# Minibinder design against a bacterial gamma-glutamylcyclotransferase

The target is a bacterial gamma-glutamylcyclotransferase.

Target sequence: MTLNVRHYFAYGSNMNALRVTKRGLQFVQVSSARLNGFALRFNKRSRMSPVSGRANIVQEAGSTVFGVLYQLAQPHEIVKMDRFEYAPIDYRRLIVEVMANGHAVASWTYFANDRVVDNSLVPQRSYLKHLLAGREYLPEEYVFDLESVVCSDN

Starting binder: MDFIKGIDLEKLSEEELDKKIDALLYFINLISTIIEMIETGAIDSGVYSEEDYQNLKKTLKSLTDQNKKVLKVWVSKFKTEDDIDIV

This is the structural model for those sequences.
């Protein structure tokens, strides 16, 4: 039963804990985590700026997504984020297994629905900066890769 | 189950729209979970009829359509680019 999942894996701008706190997400712990077998893309068409890409993750053997793991204050706390992700219309929420502190942890995360995916897009620099705000939780190699992402306005 | 019947969404405050979204998302997530359990075999087929299953799907579609209408107004009136698609 997925009703007791108490973790949320953020890989995009929600790696900036100030953003999720502003949206009212209540959590008791923040840690580093990784999702094996996926790759970070910026291929979700921004709803309000559709020439720009927002973060998404796609299956890719051999790749790893690094991110921030929130331990939520209670079950179902994640539902508070759904409206900001325009879910389930643009993003849908699924459970994945992430690795954190040597342990497998079941976690909610968001996937873009195929109809809003466009692989030609690049992010805005201002959006990317929110991912970089989570750098203390990320490997330095991953941070370097994020800093190298081509942006539409820089 | 109709959370927006007879309501002019454009006249609602942000707080009133948030409450509508809360209710809609609660039931959408609950019904979606039940449907997934049926489709994966986690719920024994002897517990429900084909009509029950079809009614759940119809209800989910109705709630999803309602939520789309509420979200559209909520976004247009009260949100900016920085508020949406943040993952």
């Amino acid at each position: 039963m997925t009703l007791n999942v108490r973790h949320y894996f953020a890989y995009g701008s929600n790696m900036n804990a100030l953003r999720v706190t502003k949206r009212g997400l209540q959590f008791v712990q923040v840690s580093s985590a990784r999702l094996n077998g996926f790759a970070l893309r910026f291929n979700k068409r921004s709803r309000m700026s559709p020439v720009s890409g927002r973060a998404n993750i796609v299956q890719e053997a051999g790749s790893t997504v690094f991110g921030v793991l929130y331990q939520l204050a209670q079950p179902h706390e994640i539902v508070k984020m759904d409206r900001f992700e325009y879910a389930p219309i643009d993003y849908r929420r699924l459970i994945v297994e992430v690795m954190a502190n040597g342990h497998a942890v079941a976690s909610w995360t968001y996937f873009a629905n195929d109809r809003v995916v466009d692989n030609s897009l690049v992010p805005q620099r201002s959006y990317l900066k929110h991912l970089l705000a989570g750098r203390e939780y990320l490997p330095e190699e991953y941070v370097f890769d994020l800093e190298s992402v081509v942006c539409s306005d820089n | 189950m109709d959370f927006i019947k007879g309501i002019d969404l454009e006249k609602l405050s942000e707080e009133e729209l948030d409450k509508k979204i809360d209710a809609l998302l609660y039931f959408i997530n609950l019904i979606s979970t039940i449907i997934e359990m049926i489709e994966t075999g986690a719920i024994d087929s002897g517990v429900y009829s084909e009509e029950d299953y079809q009614n759940l799907k119809k209800t989910l579609k109705s709630l999803t359509d309602q939520n789309k209408k509420v979200l559209k107004v909520w976004v247009s009136k009260f949100k900016t680019e920085d508020d949406i698609d943040i993952v």

All structures and outcomes described here came from computation, and none reflects a measured structure or affinity.

## The tip of the tail and the first helix

V87A shortened the last residue of the binder's C-terminal tail, where valine lay against target Tyr11, Ala55, Glu85, Tyr91 and Tyr110. In simulations of the complex, the variant was predicted to bind less favorably than the reference, meaning the best design so far, here the starting binder. Alanine kept the backbone hydrogen bonds to target Gly12 and Glu85, but of the side-chain contacts only Tyr91 remained. A methyl group probably left this tyrosine-lined pocket underfilled.

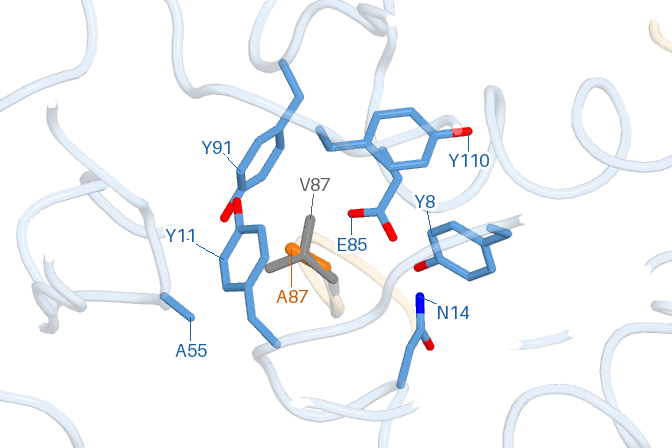
V87A among target Tyr11, Ala55, Glu85, Tyr91 and Tyr110, with the old side chain in gray, the new one in orange and target residues in blue. Each close-up shows one of several predicted models, with close polar atoms joined by dashes; the text follows the consensus of the predictions, so the two can differ.

I86L changed the preceding residue, an isoleucine that touched target Asn14, Arg23 and Phe84 and hydrogen-bonded through its backbone to Ser13, Asn14 and Glu85. The variant was expected to bind more strongly and became the reference. Leucine gave up the Phe84 contact and the bond to Asn14 but gained a backbone bond to target Tyr127, while binder Glu81 and Val87 added backbone bonds to target Arg54 and Tyr11. Moving the side-chain branch may have let the tail settle differently in this design.

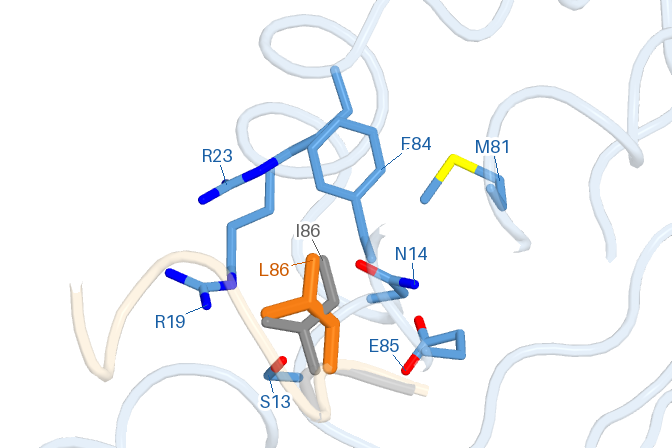
I86L beside target Ser13, Asn14, Arg23, Phe84 and Glu85.

E36Q removed a charge from the binder's first helix, at a residue that only grazed target Thr2. By the calculations, the edit appeared neutral and was not kept. Glutamine made the same marginal contact, so the position probably lay too far out for its charge to matter.

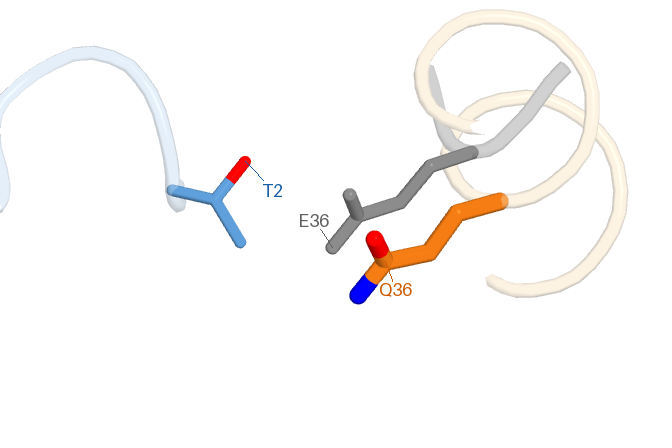
E36Q near target Thr2.

L86F put a ring in place of the binder leucine that rested against target Asn14 and Arg23. The variant was predicted to lower affinity sharply. Phenylalanine kept the backbone bonds and also reached target Arg19 and Phe84, so the contacts alone did not explain the loss. A rigid ring may have been an awkward fit beside the tail's closely anchored backbone.

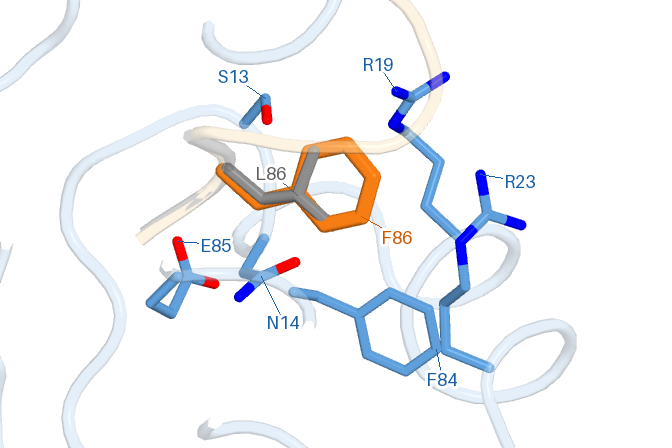
L86F with target Asn14, Arg19, Arg23 and Phe84.

## The acidic residues of the tail

D83Y replaced a binder aspartate that formed a salt bridge with target Arg23. With this edit, modelled binding fell steeply. Tyrosine lay against the same arginine but could not pair with its charge, which suggested that contact alone was a poor substitute for the salt bridge.

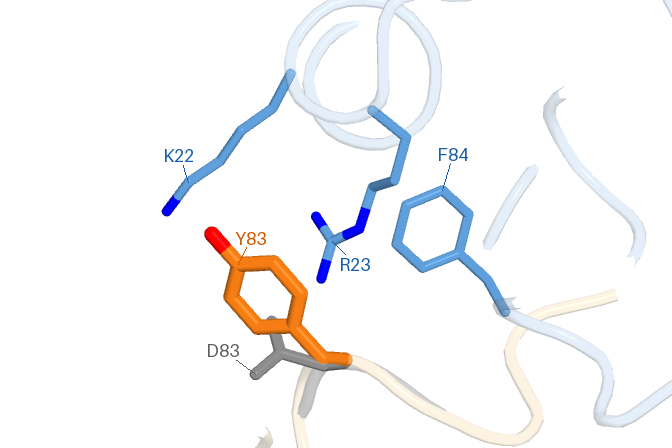
D83Y near target Lys22, Arg23 and Phe84.

D85L altered binder Asp85, which formed a salt bridge with target Lys44, hydrogen-bonded to the Arg47 backbone and lay against Arg54 and Tyr91. Its own backbone bonded to target Arg54 and Phe84. In simulations, the variant's computed binding was far less favorable than that of the reference. No reliable binding arrangement emerged, so its contacts could not be read. Leucine has a similar shape to aspartate but offers neither the charge nor the hydrogen-bond acceptors that this site probably needed.

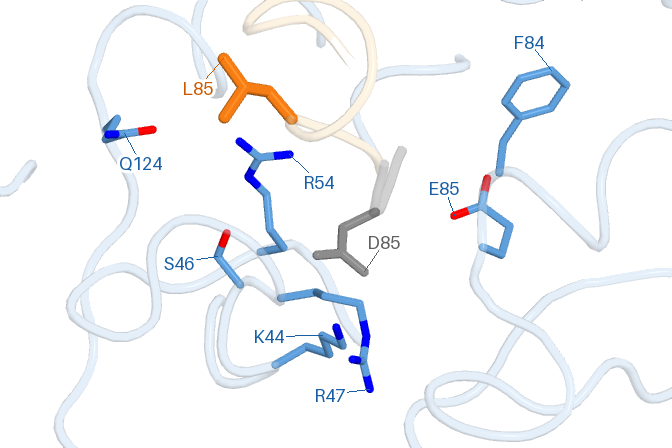
D85L laid onto the earlier design's pose, near target Lys44, Arg47, Arg54 and Phe84.

D85Q put a neutral polar group at the same position, where the aspartate paired with target Lys44 but also sat near the like charge of target Asp90. Much weaker binding was predicted. Glutamine hydrogen-bonded to Lys44, Asp90 and the Arg47 backbone, yet lost the salt bridge and the side-chain contacts with Arg54 and Tyr91. Together with D85L, this suggested that a short, charged side chain was worth more than relief from the nearby repulsion.

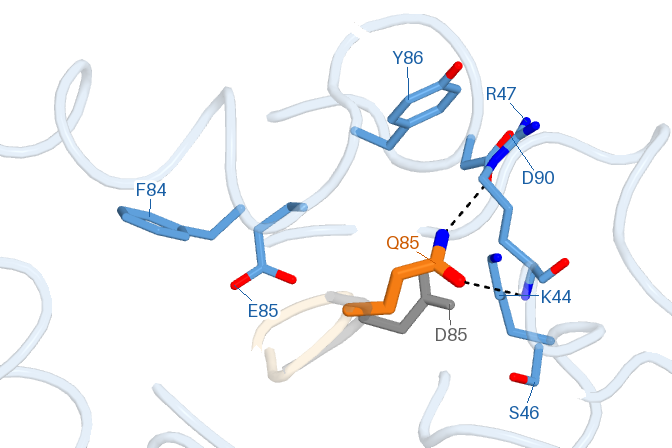
D85Q among target Lys44, Arg47, Phe84 and Asp90.

E81R reversed the charge of a binder glutamate that touched target Ser49 and held Arg54 through a salt bridge and a backbone hydrogen bond. The edit appeared to compromise computed binding severely. The model could not place this variant on the target with confidence. Repulsion between the new arginine and target Arg54, in place of an attraction, was a plausible cause.

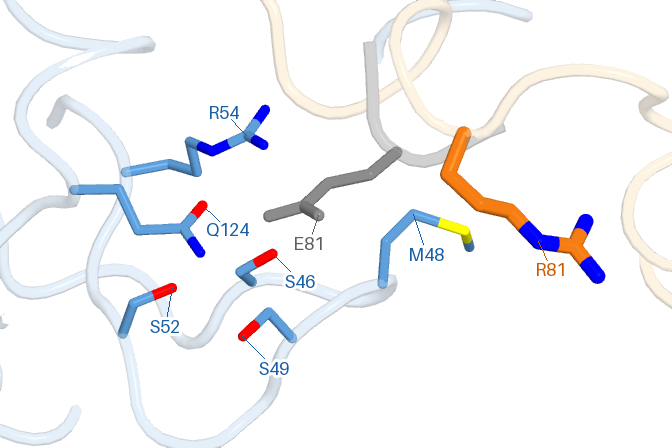
E81R near target Met48, Ser49, Arg54 and Gln124.

## The second helix and the nonpolar tail positions

T64I changed a threonine on the binder's second helix that only brushed target Pro88. The variant was classed as affinity-enhancing in the predictions and became the reference, carrying I86L with it. Isoleucine made full contact with Pro88, and a larger nonpolar side chain probably covered the proline ring better. Hydrogen bonds also appeared from binder Asn29 to target Asp82, from the binder Lys72 backbone to target Tyr86, and from binder Asp82 to target His130.

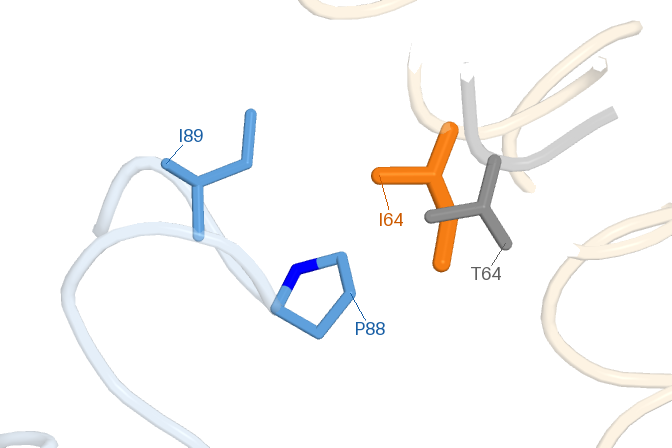
T64I beside target Pro88 and Ile89.

V87N placed an amide in the pocket where the binder's terminal valine met target Tyr11, Ala55, Glu85, Tyr91 and Tyr110. Predicted binding dropped a long way. Asparagine hydrogen-bonded to Tyr11 and the Ala55 backbone, but no longer touched Tyr110, and backbone bonds from binder Asp82 and Ile84 to target Arg23 and Arg54 disappeared. The new bonds probably did not repay the cost of burying a polar group where a nonpolar one had fitted.

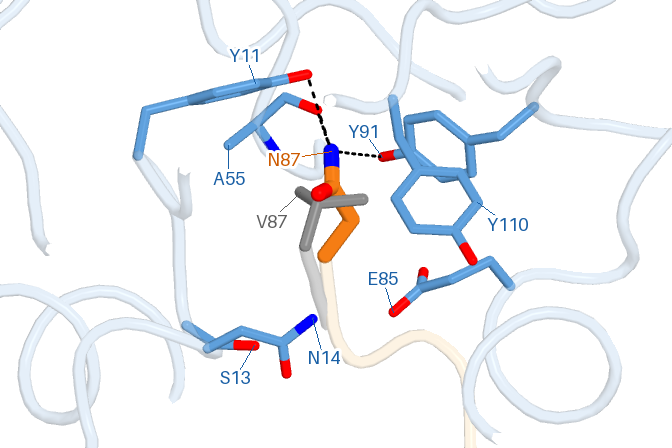
V87N among target Tyr11, Ser13, Ala55, Tyr91 and Tyr110.

I84F enlarged a binder tail residue that touched target Met48 and Phe84 and bonded through its backbone to Arg54. The simulated complex was less favorable than the reference. Phenylalanine kept those contacts, but on the second helix binder Leu71 lost target Arg83, and Lys72 and Val75 lost target Tyr86. The ring may have pushed that helix away from the surface.

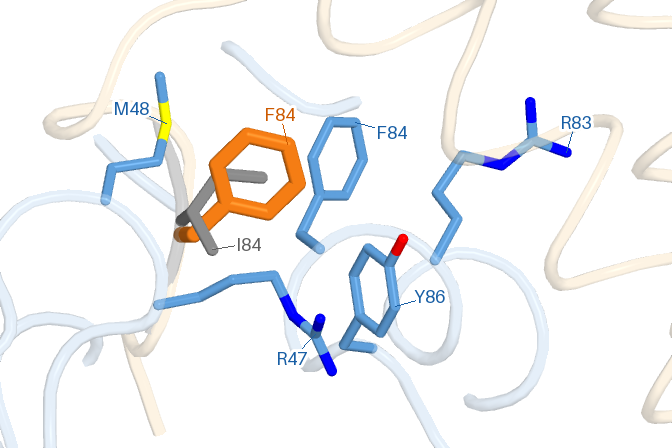
I84F near target Met48, Arg83, Phe84 and Tyr86.

I84A instead trimmed the binder isoleucine that lay against target Met48 and Phe84. This variant was expected to bind far more weakly. Alanine kept only the backbone bond to target Arg54, and contacts from the first helix to target Asp82 and Arg83 were lost as well. The two variants suggested that this position needed nonpolar bulk, with too little costing more than too much.

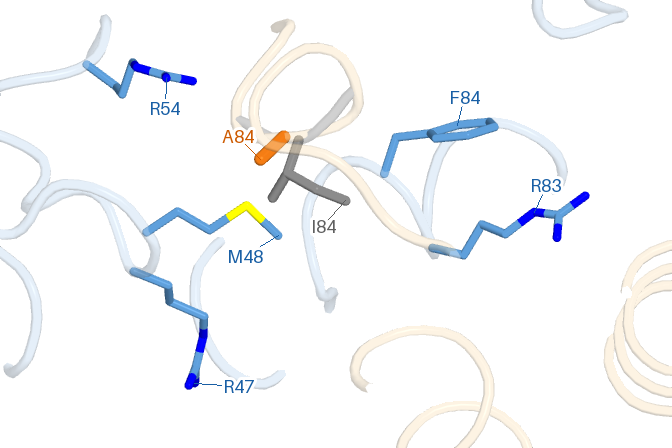
I84A with target Met48, Arg54 and Phe84.

L86Y introduced a phenol where the binder's leucine met target Asn14 and Arg23. According to the modelling, the edit reduced binding greatly. Tyrosine hydrogen-bonded to target Arg19 and Arg23, but the backbone bond to Tyr127 vanished and binder Ile84 lost target Met48. As with L86F, ring bulk seemed to suit the site poorly, even when it brought new contacts.

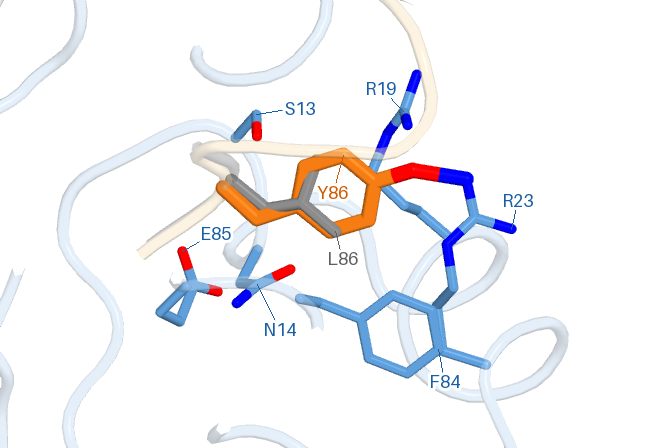
L86Y beside target Asn14, Arg19 and Arg23.

V75T introduced a hydroxyl on the binder's second helix, where valine touched target Met48 and Tyr86. The variant was predicted to raise affinity and became the reference, retaining I86L and T64I. Threonine, nearly the same shape as valine, kept Met48 and hydrogen-bonded to Tyr86, probably satisfying a polar partner at little steric cost. The backbone bond to that tyrosine moved from binder Lys72 to Leu71, while binder Ile84 reached the tyrosine and Ile64 reached target Ile89.

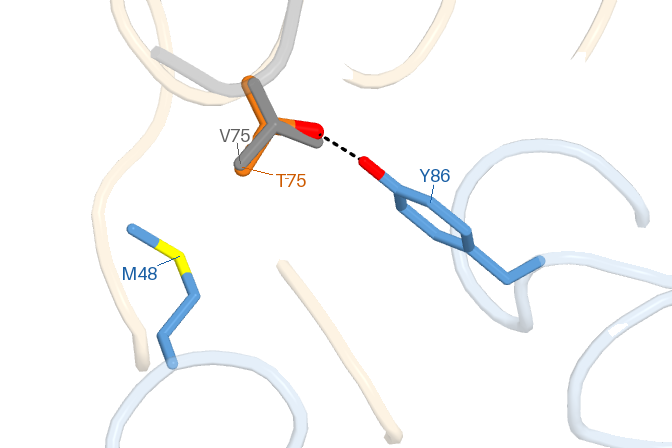
V75T with target Met48 and Tyr86.

## The tail at the tyrosine pocket and target Arg23

V87I lengthened the binder's terminal valine, still seated among target Tyr11, Ala55, Glu85, Tyr91 and Tyr110. Computed binding stayed essentially flat, and valine was retained. Isoleucine preserved most of the packing but lost Ala55 and a backbone bond to Tyr11. The pocket apparently tolerated an extra carbon without rewarding it.

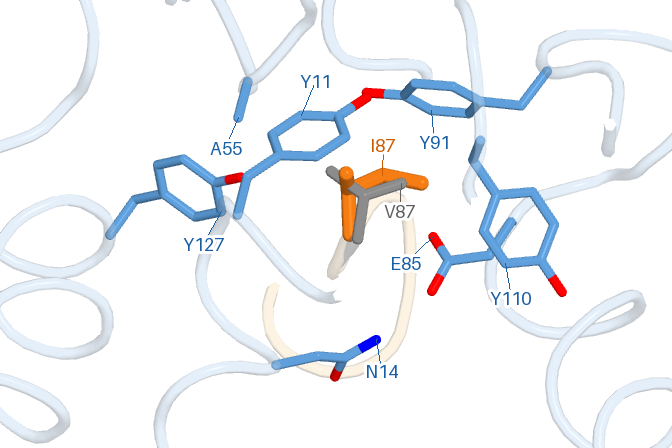
V87I among target Tyr11, Glu85, Tyr91 and Tyr110.

L86F was tried on the updated reference, in which the binder's leucine touched target Asn14, Arg23 and Phe84. The variant was predicted to bind less favorably, though by a smaller margin than before. The ring again reached target Arg19, while binder Glu81 lost its hydrogen bond to target Gln124 and binder Asp85 lost its backbone bond to target Arg54. Accommodating the ring may have disturbed the rest of the tail.

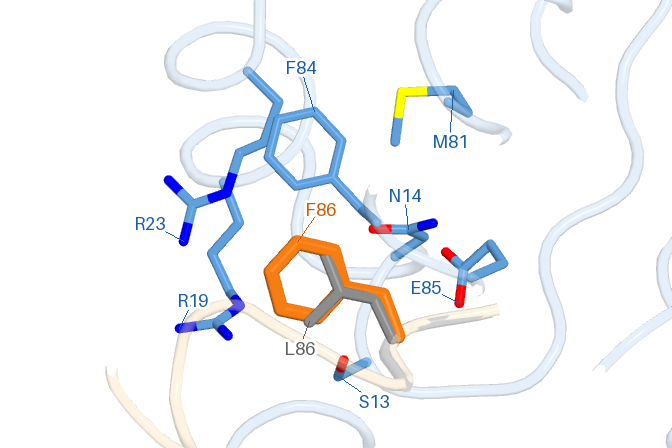
L86F on the later reference, with target Asn14, Arg19, Arg23 and Phe84.

L86I restored the starting residue in place of the binder leucine lying against target Asn14, Arg23 and Phe84. Binding was predicted to be on par with the reference, so leucine stayed. Isoleucine touched the same residues and exchanged the backbone bond to target Tyr127 for one to Asn14. Leucine's earlier advantage may therefore have depended on the rest of the design, and the contacts did not settle why.

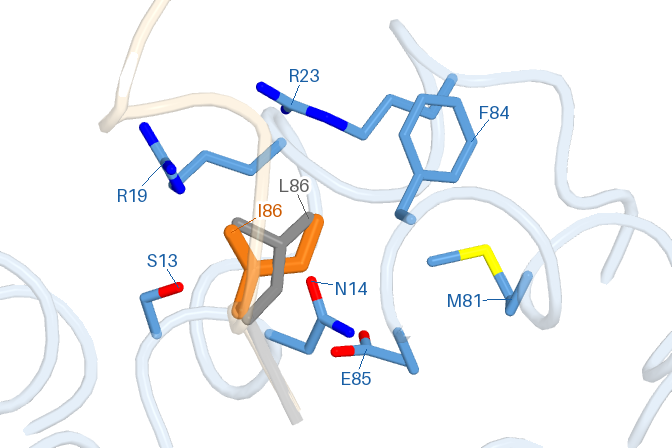
L86I beside target Ser13, Asn14, Arg23 and Phe84.

D83S put a small polar residue in place of the binder aspartate paired with target Arg23. In the calculations, the edit appeared to weaken predicted binding drastically. Serine made only glancing contact with target Arg23 and Phe84. Since both a large and a small neutral replacement fared badly, the negative charge was the likely requirement.

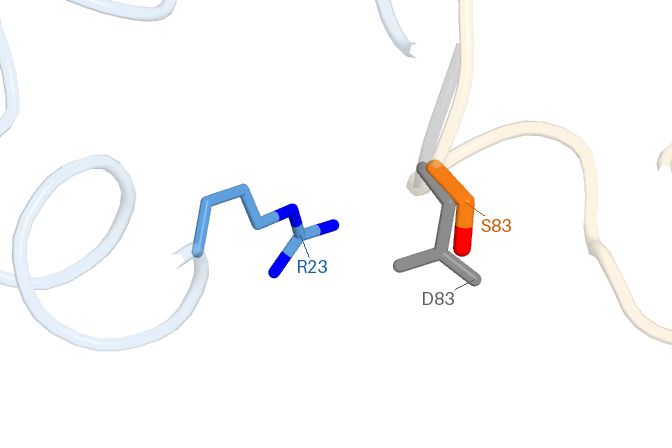
D83S near target Arg23.

## The complete interface

The best design carried T64I/V75T/I86L and was predicted to bind far better than the starting binder, with a confidently modelled interface.

Final binder: MDFIKGIDLEKLSEEELDKKIDALLYFINLISTIIEMIETGAIDSGVYSEEDYQNLKKTLKSLIDQNKKVLKVWTSKFKTEDDIDLV

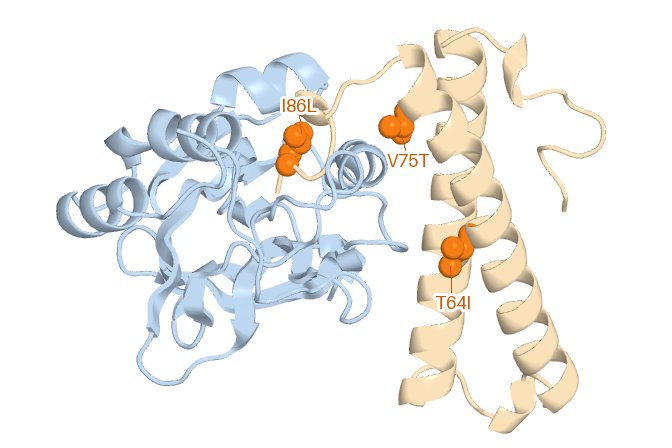
The final complex, with the target in pale blue, the binder in pale orange and the side chains that differ from the start as orange spheres.

## What the target wants from a binder

The predictions favored a tail combining acidic and medium-sized aliphatic side chains, held by backbone hydrogen bonds. Binder Glu81, Asp83 and Asp85 paired with target Arg54, Arg23 and Lys44, respectively, and every replacement tried for them was heavily penalized. The preferred nonpolar residues were isoleucine at binder position 84, leucine or isoleucine at 86, and valine or isoleucine at 87.

On the second helix, the models favored isoleucine at binder position 64, over target Pro88 and Ile89, and threonine at 75, bonded to target Tyr86. Binder Asp18, Ile21, Asp22, Leu71 and Trp74 surrounded target Arg83, and binder Asp82 paired with target Arg19, but these positions were never varied. Binder position 36 accepted glutamate and glutamine alike.

The predictions argued against removing the tested tail charges, placing rings at binder positions 84 or 86, shrinking 84 or 87 to alanine, and burying asparagine at 87. Extra hydrogen bonds did not compensate for a lost salt bridge or a poor fit.